Q: A histidine, right next to an arginine on a helix, marks the site on our target, an NTF2 domain-containing protein from Gouania willdenowi. Its sequence is: MMEKPSAQVAGRAFVRHYYTVLYKEPENLHSFYGKDSLYIHGGLVSNGRSEIQKRVTELSLRDCNTRIRHMDAHFTLSEGIVVQVMGEQSNNMQPMRRFMQTFFLAPEGTAANKFYIHNNMFTYQDEICFSHNFT

The starting design, a 94-residue minibinder, is: NIMTKEEARKILDKYYAERKSGENEEEIKKKLNKILKKQFKEIAREAEDSLSDEDKELLAYAYSQLESGDPSMGELLYIFEILIELVEEYEEKQ

Backbone model:
């Protein structure tokens, strides 16, 4: 039974795969991205697989355990999926930190339910500064 | 019957360790596929009432990948993470 899944299910399966690779094989994380994809981490932009691989090394991303506390996913333009993840992540045996990560997924090839990251943005929530001037 | 979260985690950790060697990958894929299919069927039969509609859809999606998707080793491992999540939710309701 090869049914097209809901955005929530497809997004959940994708991000679980993403975080598994982040944990076990961070040196291969760039494989989720395309040549024009953006990886944005705390406002720092990396463009394309080579820069993303370098950035993962520079951020010392290793043994990252991720706990997803909330996830929303919705279909968007060009059969893409927008996924918003909120949870906790540890990096390199450090304590868990709350984070938010948004993924913009695009279809990859003809295989059912295959996606790649067109863009994503990652932010630790403890680095968010709220100001009453944002009204 | 449905394995515990602890049993599932031990199995998954074993196969992550074996993946690094690269040896026996085809044998590992067969073992993982068999384990996953059995456990998803057990969950569908025994735990359906404790799963949300989203979790039921996720289970069906994962099972269809096992049946017809010819998943890679990496895909099988993340499908195993889905199993752990579903088992954890079942255990929380018991």
């Amino acid at each position: 039974m090869m049914e097209k899944p809901s955005a929530q299910v497809a997004g959940r399966a994708f991000v679980r795969h993403y975080y598994t690779v982040l944990y076990k094989e961070p040196e291969n994380l760039h494989s989720f991205y395309g040549k024009d994809s953006l990886y944005i981490h705390g406002g720092l932009v990396s463009n394309g697989r080579s820069e993303i691989q370098k950035r993962v090394t520079e951020l010392s991303l290793r043994d990252c355990n991720t706990r997803i506390r909330h996830m929303d996913a919705h279909f968007t333009l060009s059969e893409g999926i927008v996924v918003q993840v909120m949870g906790e992540q540890s990096n390199n045996m450090q304590p868990m930190r709350r984070f938010m990560q948004t993924f913009f997924l695009a279809p990859e090839g003809t295989a059912a339910n295959k996606f790649y990251i067109h863009n994503n943005m990652f932010t630790y929530q403890d680095e968010i500064c709220f100001s009453h001037n944002f009204t | 019957n449905i394995m515990t979260k602890e049993e599932a985690r031990k199995i998954l950790d074993k196969y992550y360790a074996e993946r690094k060697s690269g040896e026996n990958e085809e044998e590992i894929k067969k073992k993982l596929n068999k384990i996953l299919k059995k456990q998803f069927k057990e969950i569908a039969r025994e735990a359906e009432d404790s799963l949300s509609d989203e979790d039921k859809e996720l289970l069906a999606y994962a099972y269809s990948q096992l049946e017809s998707g010819d998943p890679s080793m990496g895909e099988l491992l993340y499908i195993f993470e889905i199993l752990i999540e579903l088992v954890e939710e079942y255990e929380e309701k018991q």

Where do the answers come from?

A: Every structure and binding change is computed by a model, and none is measured. Each trial makes replacements in the parent, the best binder so far.

Q: Trial 1 makes Y16→A in the binder's first helix and E75→R in its fourth. Do they favour binding or disfavour it?

A: The start has no reliable pose, so its residues have no known partners. The pair is predicted to disfavour binding. Removing a ring and reversing a charge leaves the pose unresolved.

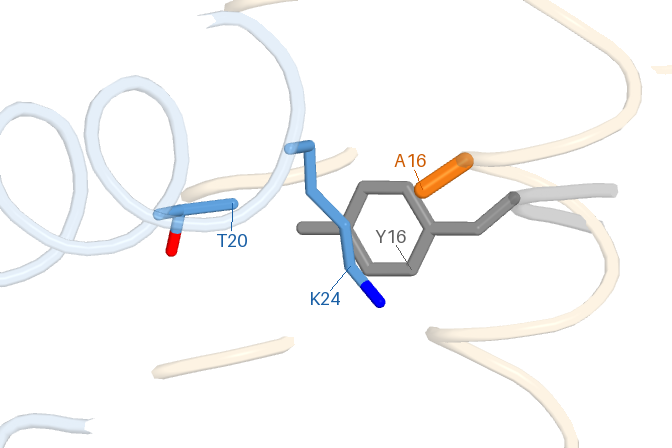
Binder Y16→A with target T20 and K24; close-ups show old side chains gray, new ones orange and target residues blue. Dashes in these pictures mark polar contacts in a single prediction; only those that persist from model to model count as bonds in the text.

Q: Gain, loss or no change from trial 2, with E54→L and Y61→F in the third helix and E81→Q in the fourth?

A: A predicted loss. The binder sheds acidic charge and a hydroxyl, but no contacts emerge to explain the result.

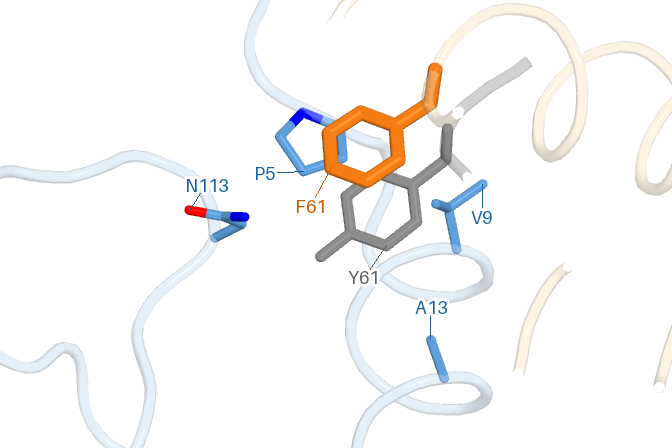
Binder Y61→F with target P5, V9, A13 and N113.

Q: Trial 3 introduces L58→R in the third helix and I82→H in the fourth. What happens to binding?

A: Predicted binding decreases. Placement stays uncertain, though these more polar side chains may spoil hydrophobic packing.

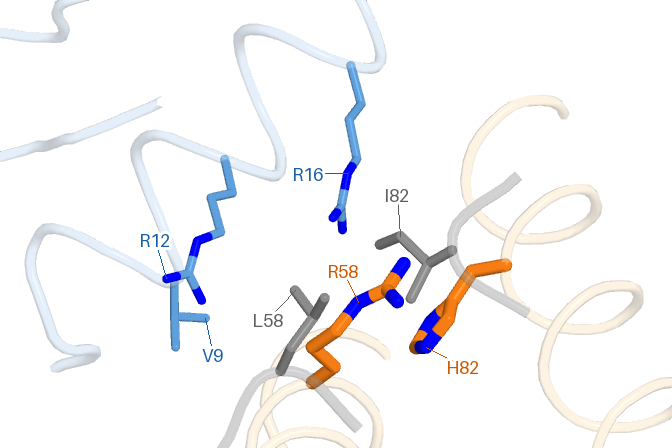
Binder L58→R and I82→H with target V9, R12 and R16.

Q: Do Y16→N and Y78→N, in the first and fourth helices, make trial 4 a weaker binder?

A: Yes, weaker in the model, and still without a settled pose. Asparagine offers less packing surface and suits helices poorly, and either could matter.

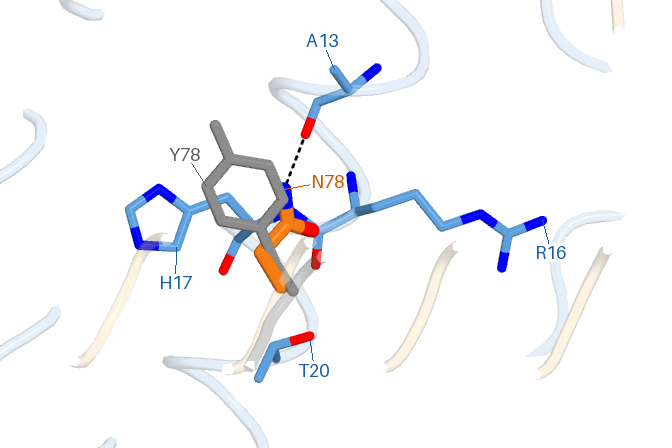
Binder Y78→N with target A13, R16, H17 and T20.

Q: Should we expect improvement from trial 5, pairing S64→V in the third helix with E81→Q?

A: No, expect a decline. One side chain turns hydrophobic and the other neutral, with no dependable interface to show why that hurts.

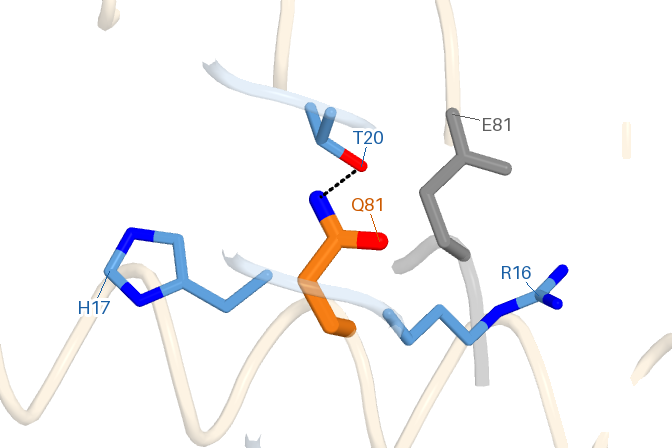
Binder E81→Q with target R16, H17 and T20.

Q: Is binding lower or higher in trial 6, with R19→E in the first helix and E57→F and Y61→A in the third?

A: Lower, as computed. Reversing a charge and relocating aromatic bulk gives no convincing fit.

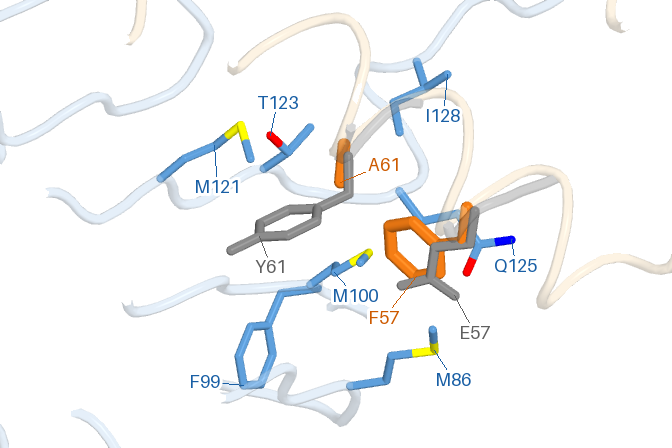
Binder E57→F and Y61→A with target M86, F99, M100 and M121, the old binder laid onto the new pose.

Q: Trial 7 combines R19→H with E54→V and E57→R in the third helix. Favourable or unfavourable?

A: Unfavourable, by prediction. The third helix becomes less acidic, but the pose remains too uncertain to supply a reason.

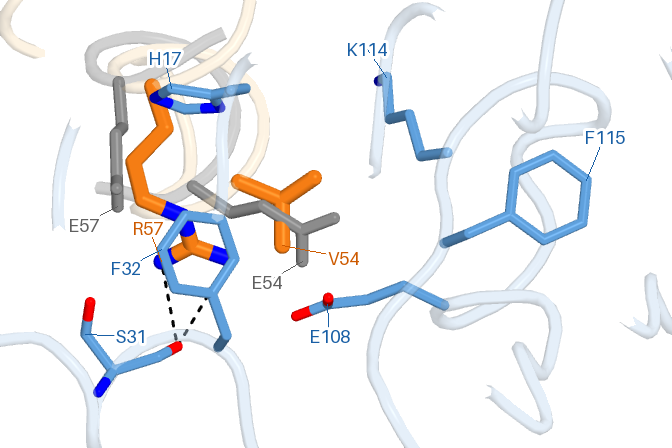
Binder E57→R and E54→V with target H17, S31, F32 and K114, the old binder laid onto the new pose.

Q: Gain, loss or no change from L58→K, E75→W and E81→I in trial 8?

A: A computed loss. Adding charge to the third helix and hydrophobic bulk to the fourth yields no trustworthy pose.

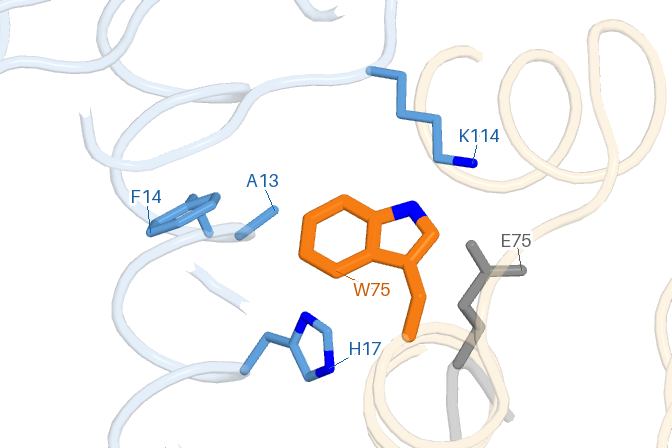
Binder E75→W with target A13, F14, H17 and K114.

Q: Trial 9 brings S64→N to the third helix and Y78→H to the fourth. What happens?

A: Predicted binding increases, and this becomes the parent. A definite pose appears, with binder N64 against target M2 and binder H78 against target A13 and H17. A ring more compact than tyrosine may fit there better, though either replacement could be responsible.

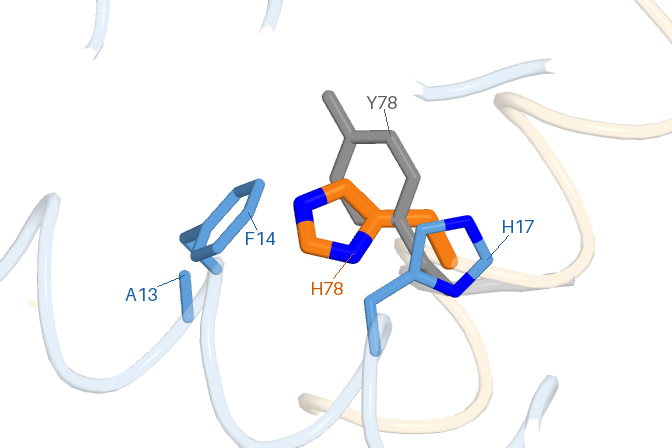
Binder Y78→H with target A13, F14 and H17, the old binder laid onto the new pose.

Q: Do E57→S and G74→L weaken the binder in trial 10?

A: Binder E57 hydrogen-bonds to the side chain and backbone of target S6 and rests against V9. Binder G74, in the fourth helix, grazes target H17. Yes, predicted binding is weaker, and the pose becomes uncertain. Serine may be too short to keep those bonds, or leucine may crowd the histidine.

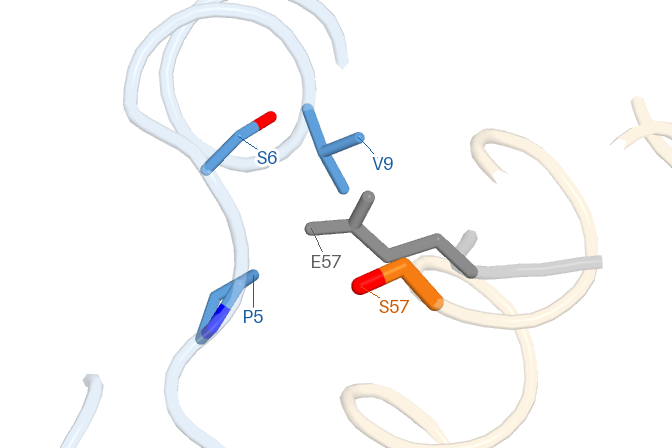
Binder E57→S with target P5, S6 and V9.

Q: Should we expect improvement from D55→Q and E57→Q in trial 11?

A: Binder D55, in the third helix, forms a salt bridge with target R12, while E57 holds target S6. No, expect a decline, with no reliable pose. Glutamine can hydrogen-bond but lacks the negative charge that probably suits this basic surface.

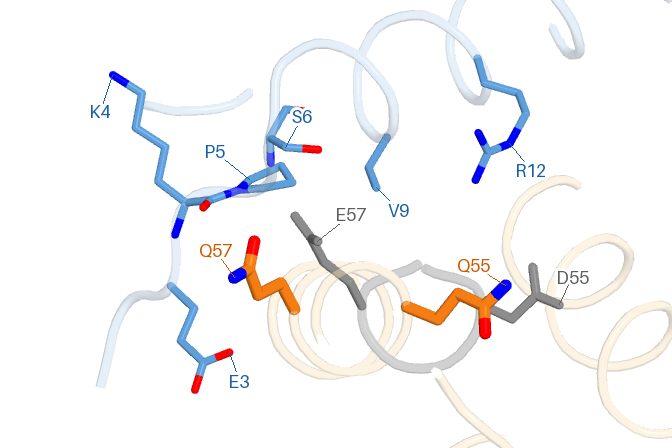
Binder E57→Q and D55→Q with target S6, V9 and R12.

Q: Is binding lower or higher after Y61→W, E81→Y and E85→W in trial 12?

A: Binder Y61 lies against target M2, P5, V9, A13 and N113. In the binder's fourth helix, E81 packs along target R16, H17 and T20, hydrogen-bonding to H17, while E85 bridges to target R12 and touches R16. Predicted binding is far lower, and the pose is lost. Large rings probably overfill the interface while sacrificing the acids' polar bonds.

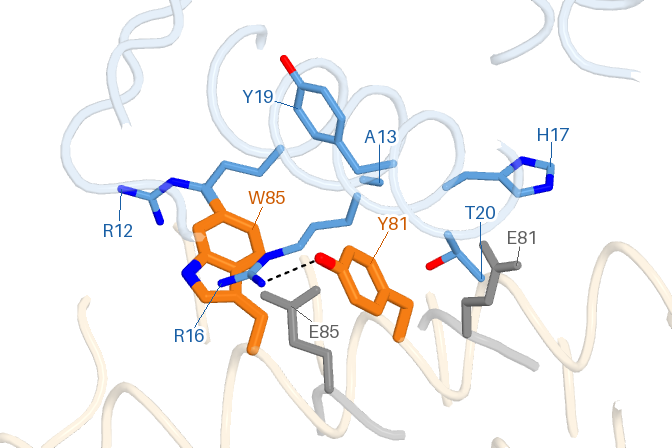
Binder E81→Y and E85→W with target R12, R16, H17 and T20.

Q: Do Y16→L and D55→E favour binding in trial 13?

A: Binder Y16 leans on target T20, K24 and E25, and D55 pairs with target R12. The model strongly disfavours the variant and cannot place it reliably. Leucine lacks the ring's broad face, and glutamate's extra length may misplace the charge; either could explain it.

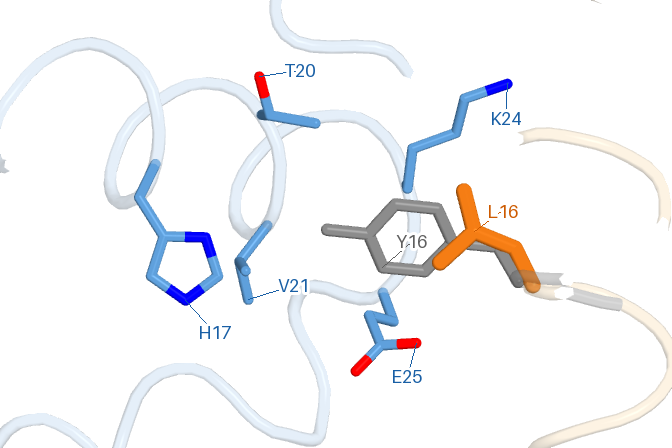
Binder Y16→L with target T20, K24 and E25, the variant laid onto the earlier design's pose.

Q: Gain, loss or no change from R9→Q and I84→V in trial 14?

A: Binder R9, in the first helix, sits near the like-charged target R16, which binder I84 brushes from the fourth. A predicted gain, and both replacements carry forward. Q9 has no lasting target contact, and V84 still brushes target R16. Relief of repulsion is the likely reason, outweighing a lost salt bridge between binder E88 and target R16.

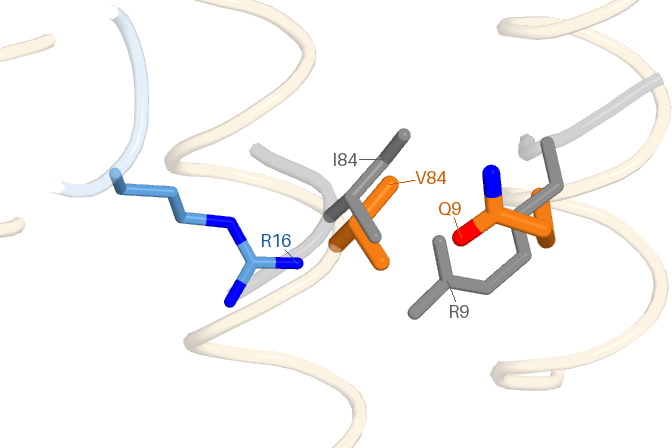
Binder R9→Q and I84→V with target R16.

Q: Trial 15 introduces Q65→Y, H78→F and E85→D. What happens?

A: Binder Q65, in the third helix, only skims target N113. H78 rests on target A13 and H17, and E85 lies along target R12 and R16, bridging to R12. Predicted binding increases greatly, making this the parent.

Binder Y65 now packs against target N113 and K114, F78 keeps the histidine's partners, and D85 retains the R12 bridge and R16 contact. Binder Y61 gains a hydrogen bond to the target's N113 backbone, and the E88 bridge returns. Broader loop coverage and a more hydrophobic ring over target A13 plausibly help, but no replacement is tested alone.

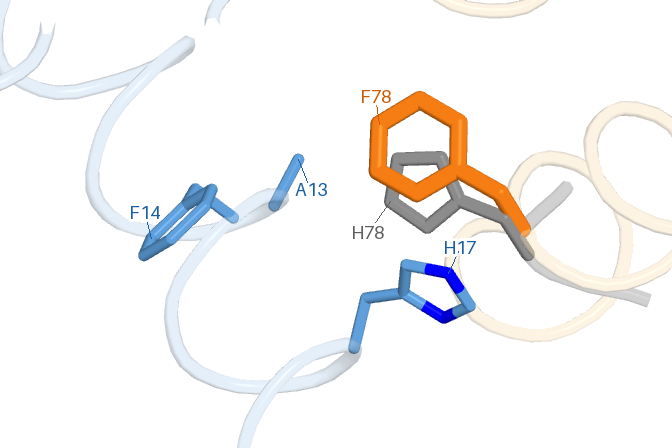
Binder H78→F with target A13, F14 and H17.

Q: Do R19→K and E81→L make trial 16 a weaker binder?

A: Binder R19 forms a salt bridge with target E25. Binder E81 has a backbone hydrogen bond with target R16, another bond to H17, and packing against H17 and T20. The variant is predicted to be about equivalent, so the parent stays.

K19 keeps the bridge, and L81 packs against the same target residues without hydrogen bonds. Binder Y16 trades target T20 for a bond to E25, L77 reaches target H17, and D85 bridges to target R16. Binder D13 and K20 lose their links to target K24. These exchanges seem to cancel.

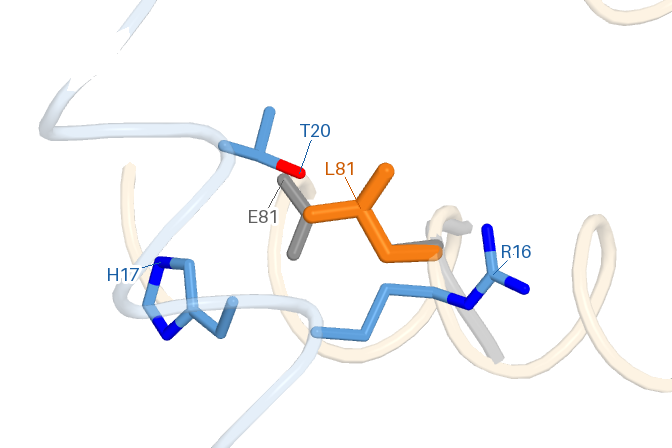
Binder E81→L with target R16, H17 and T20.

Q: Should we expect improvement from E27→K with E81→L in trial 17?

A: Binder E27, in the second helix, has no regular target partner, and E81 bonds as before. No, expect a decline. K27 also finds no partner, while L81 again swaps hydrogen bonds for packing, with similar shifts at binder Y16, K20 and L77. The contacts don't clearly explain the drop, though added positive charge may suit this basic site poorly.

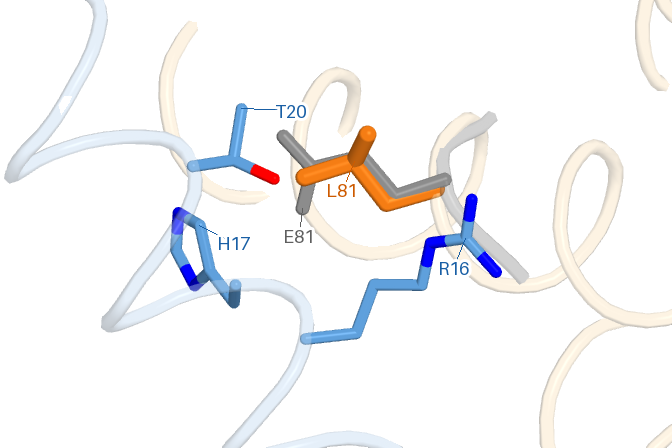
Binder E81→L with target R16, H17 and T20.

Q: Is binding lower or higher after S68→Q and K93→I in trial 18?

A: Binder S68, in a loop, just reaches target N113, and K93, late in the fourth helix, has no consistent partner. Neither: predicted binding is essentially the same. Q68 hydrogen-bonds to target N113 and touches M2, I93 stays unengaged, and binder E89 bridges to target R12. However, binder Y65 loses target N113, which may offset the gains.

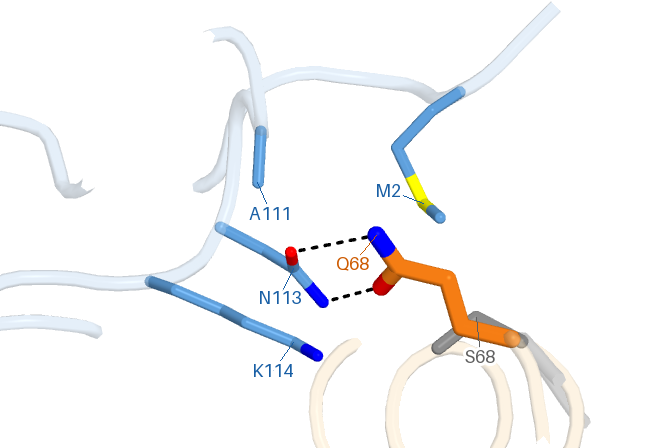
Binder S68→Q with target M2, N113 and K114.

Q: Does combining R19→K, S68→Q and E81→L favour binding in trial 19?

A: The parent's R19 pairs with target E25, S68 skims target N113, and E81 bonds to target R16 and H17. Predicted binding hardly changes. K19 keeps its bridge, L81 packs without bonding, and Q68 bonds to target N113 as Y65 loses it. Compared with trial 16, glutamine apparently just trades one contact for another.

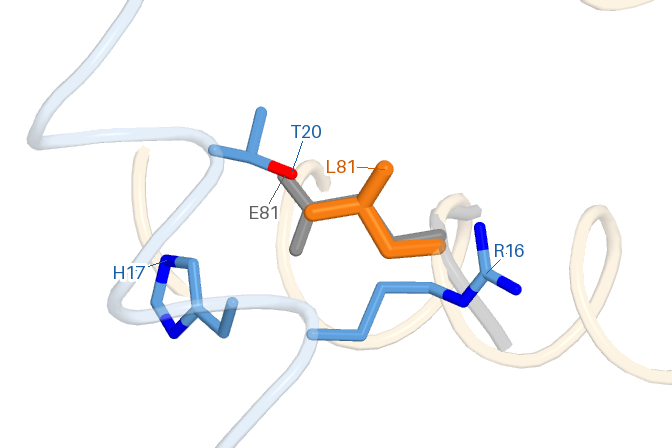
Binder E81→L with target R16, H17 and T20.

Q: Which design is best overall?

A: That of trial 15, predicted to bind far better than the start, with a well-defined interface. It carries R9→Q, S64→N, Q65→Y, Y78→F, I84→V and E85→D: NIMTKEEAQKILDKYYAERKSGENEEEIKKKLNKILKKQFKEIAREAEDSLSDEDKELLAYAYNYLESGDPSMGELLFIFEILVDLVEEYEEKQ

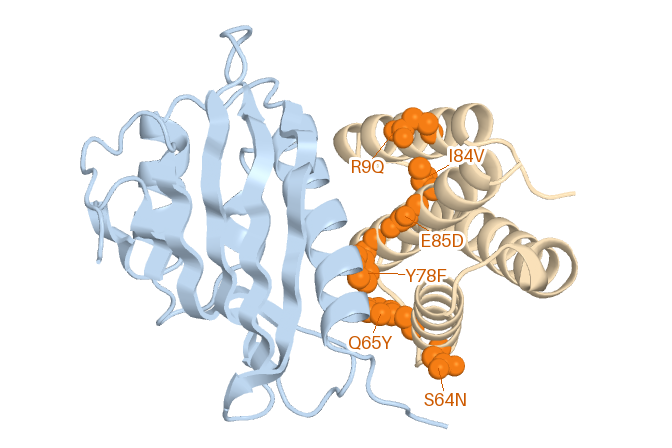
The final complex, with the target pale blue, the binder pale orange and side chains that differ from the start as orange spheres.

Q: What does this target want from a binder?

A: The predictions favour a hydrophobic centre with charged partners around it. Binder L58, Y61, F78 and I82 cover the target's helix around V9 and A13, with F78 reaching H17. Binder Y65 covers the target's N113 and K114 loop, and Y16 lies by target T20, K24 and E25.

Acids meet the target's basic residues: binder E54, D55 and D85 at R12, E88 at R16, D13 at K24, and E75 at K114. Binder E57 hydrogen-bonds to target S6. Position 19 appears to accept arginine or lysine opposite target E25, and position 81 glutamate or leucine beside target H17.

The predictions argue against positive charge near target R16, neutralising binder 55 and 57, crowding 61, 81 and 85 with larger rings, and removing the ring at 16. Since replacements come in groups, each lesson about a single position remains an inference.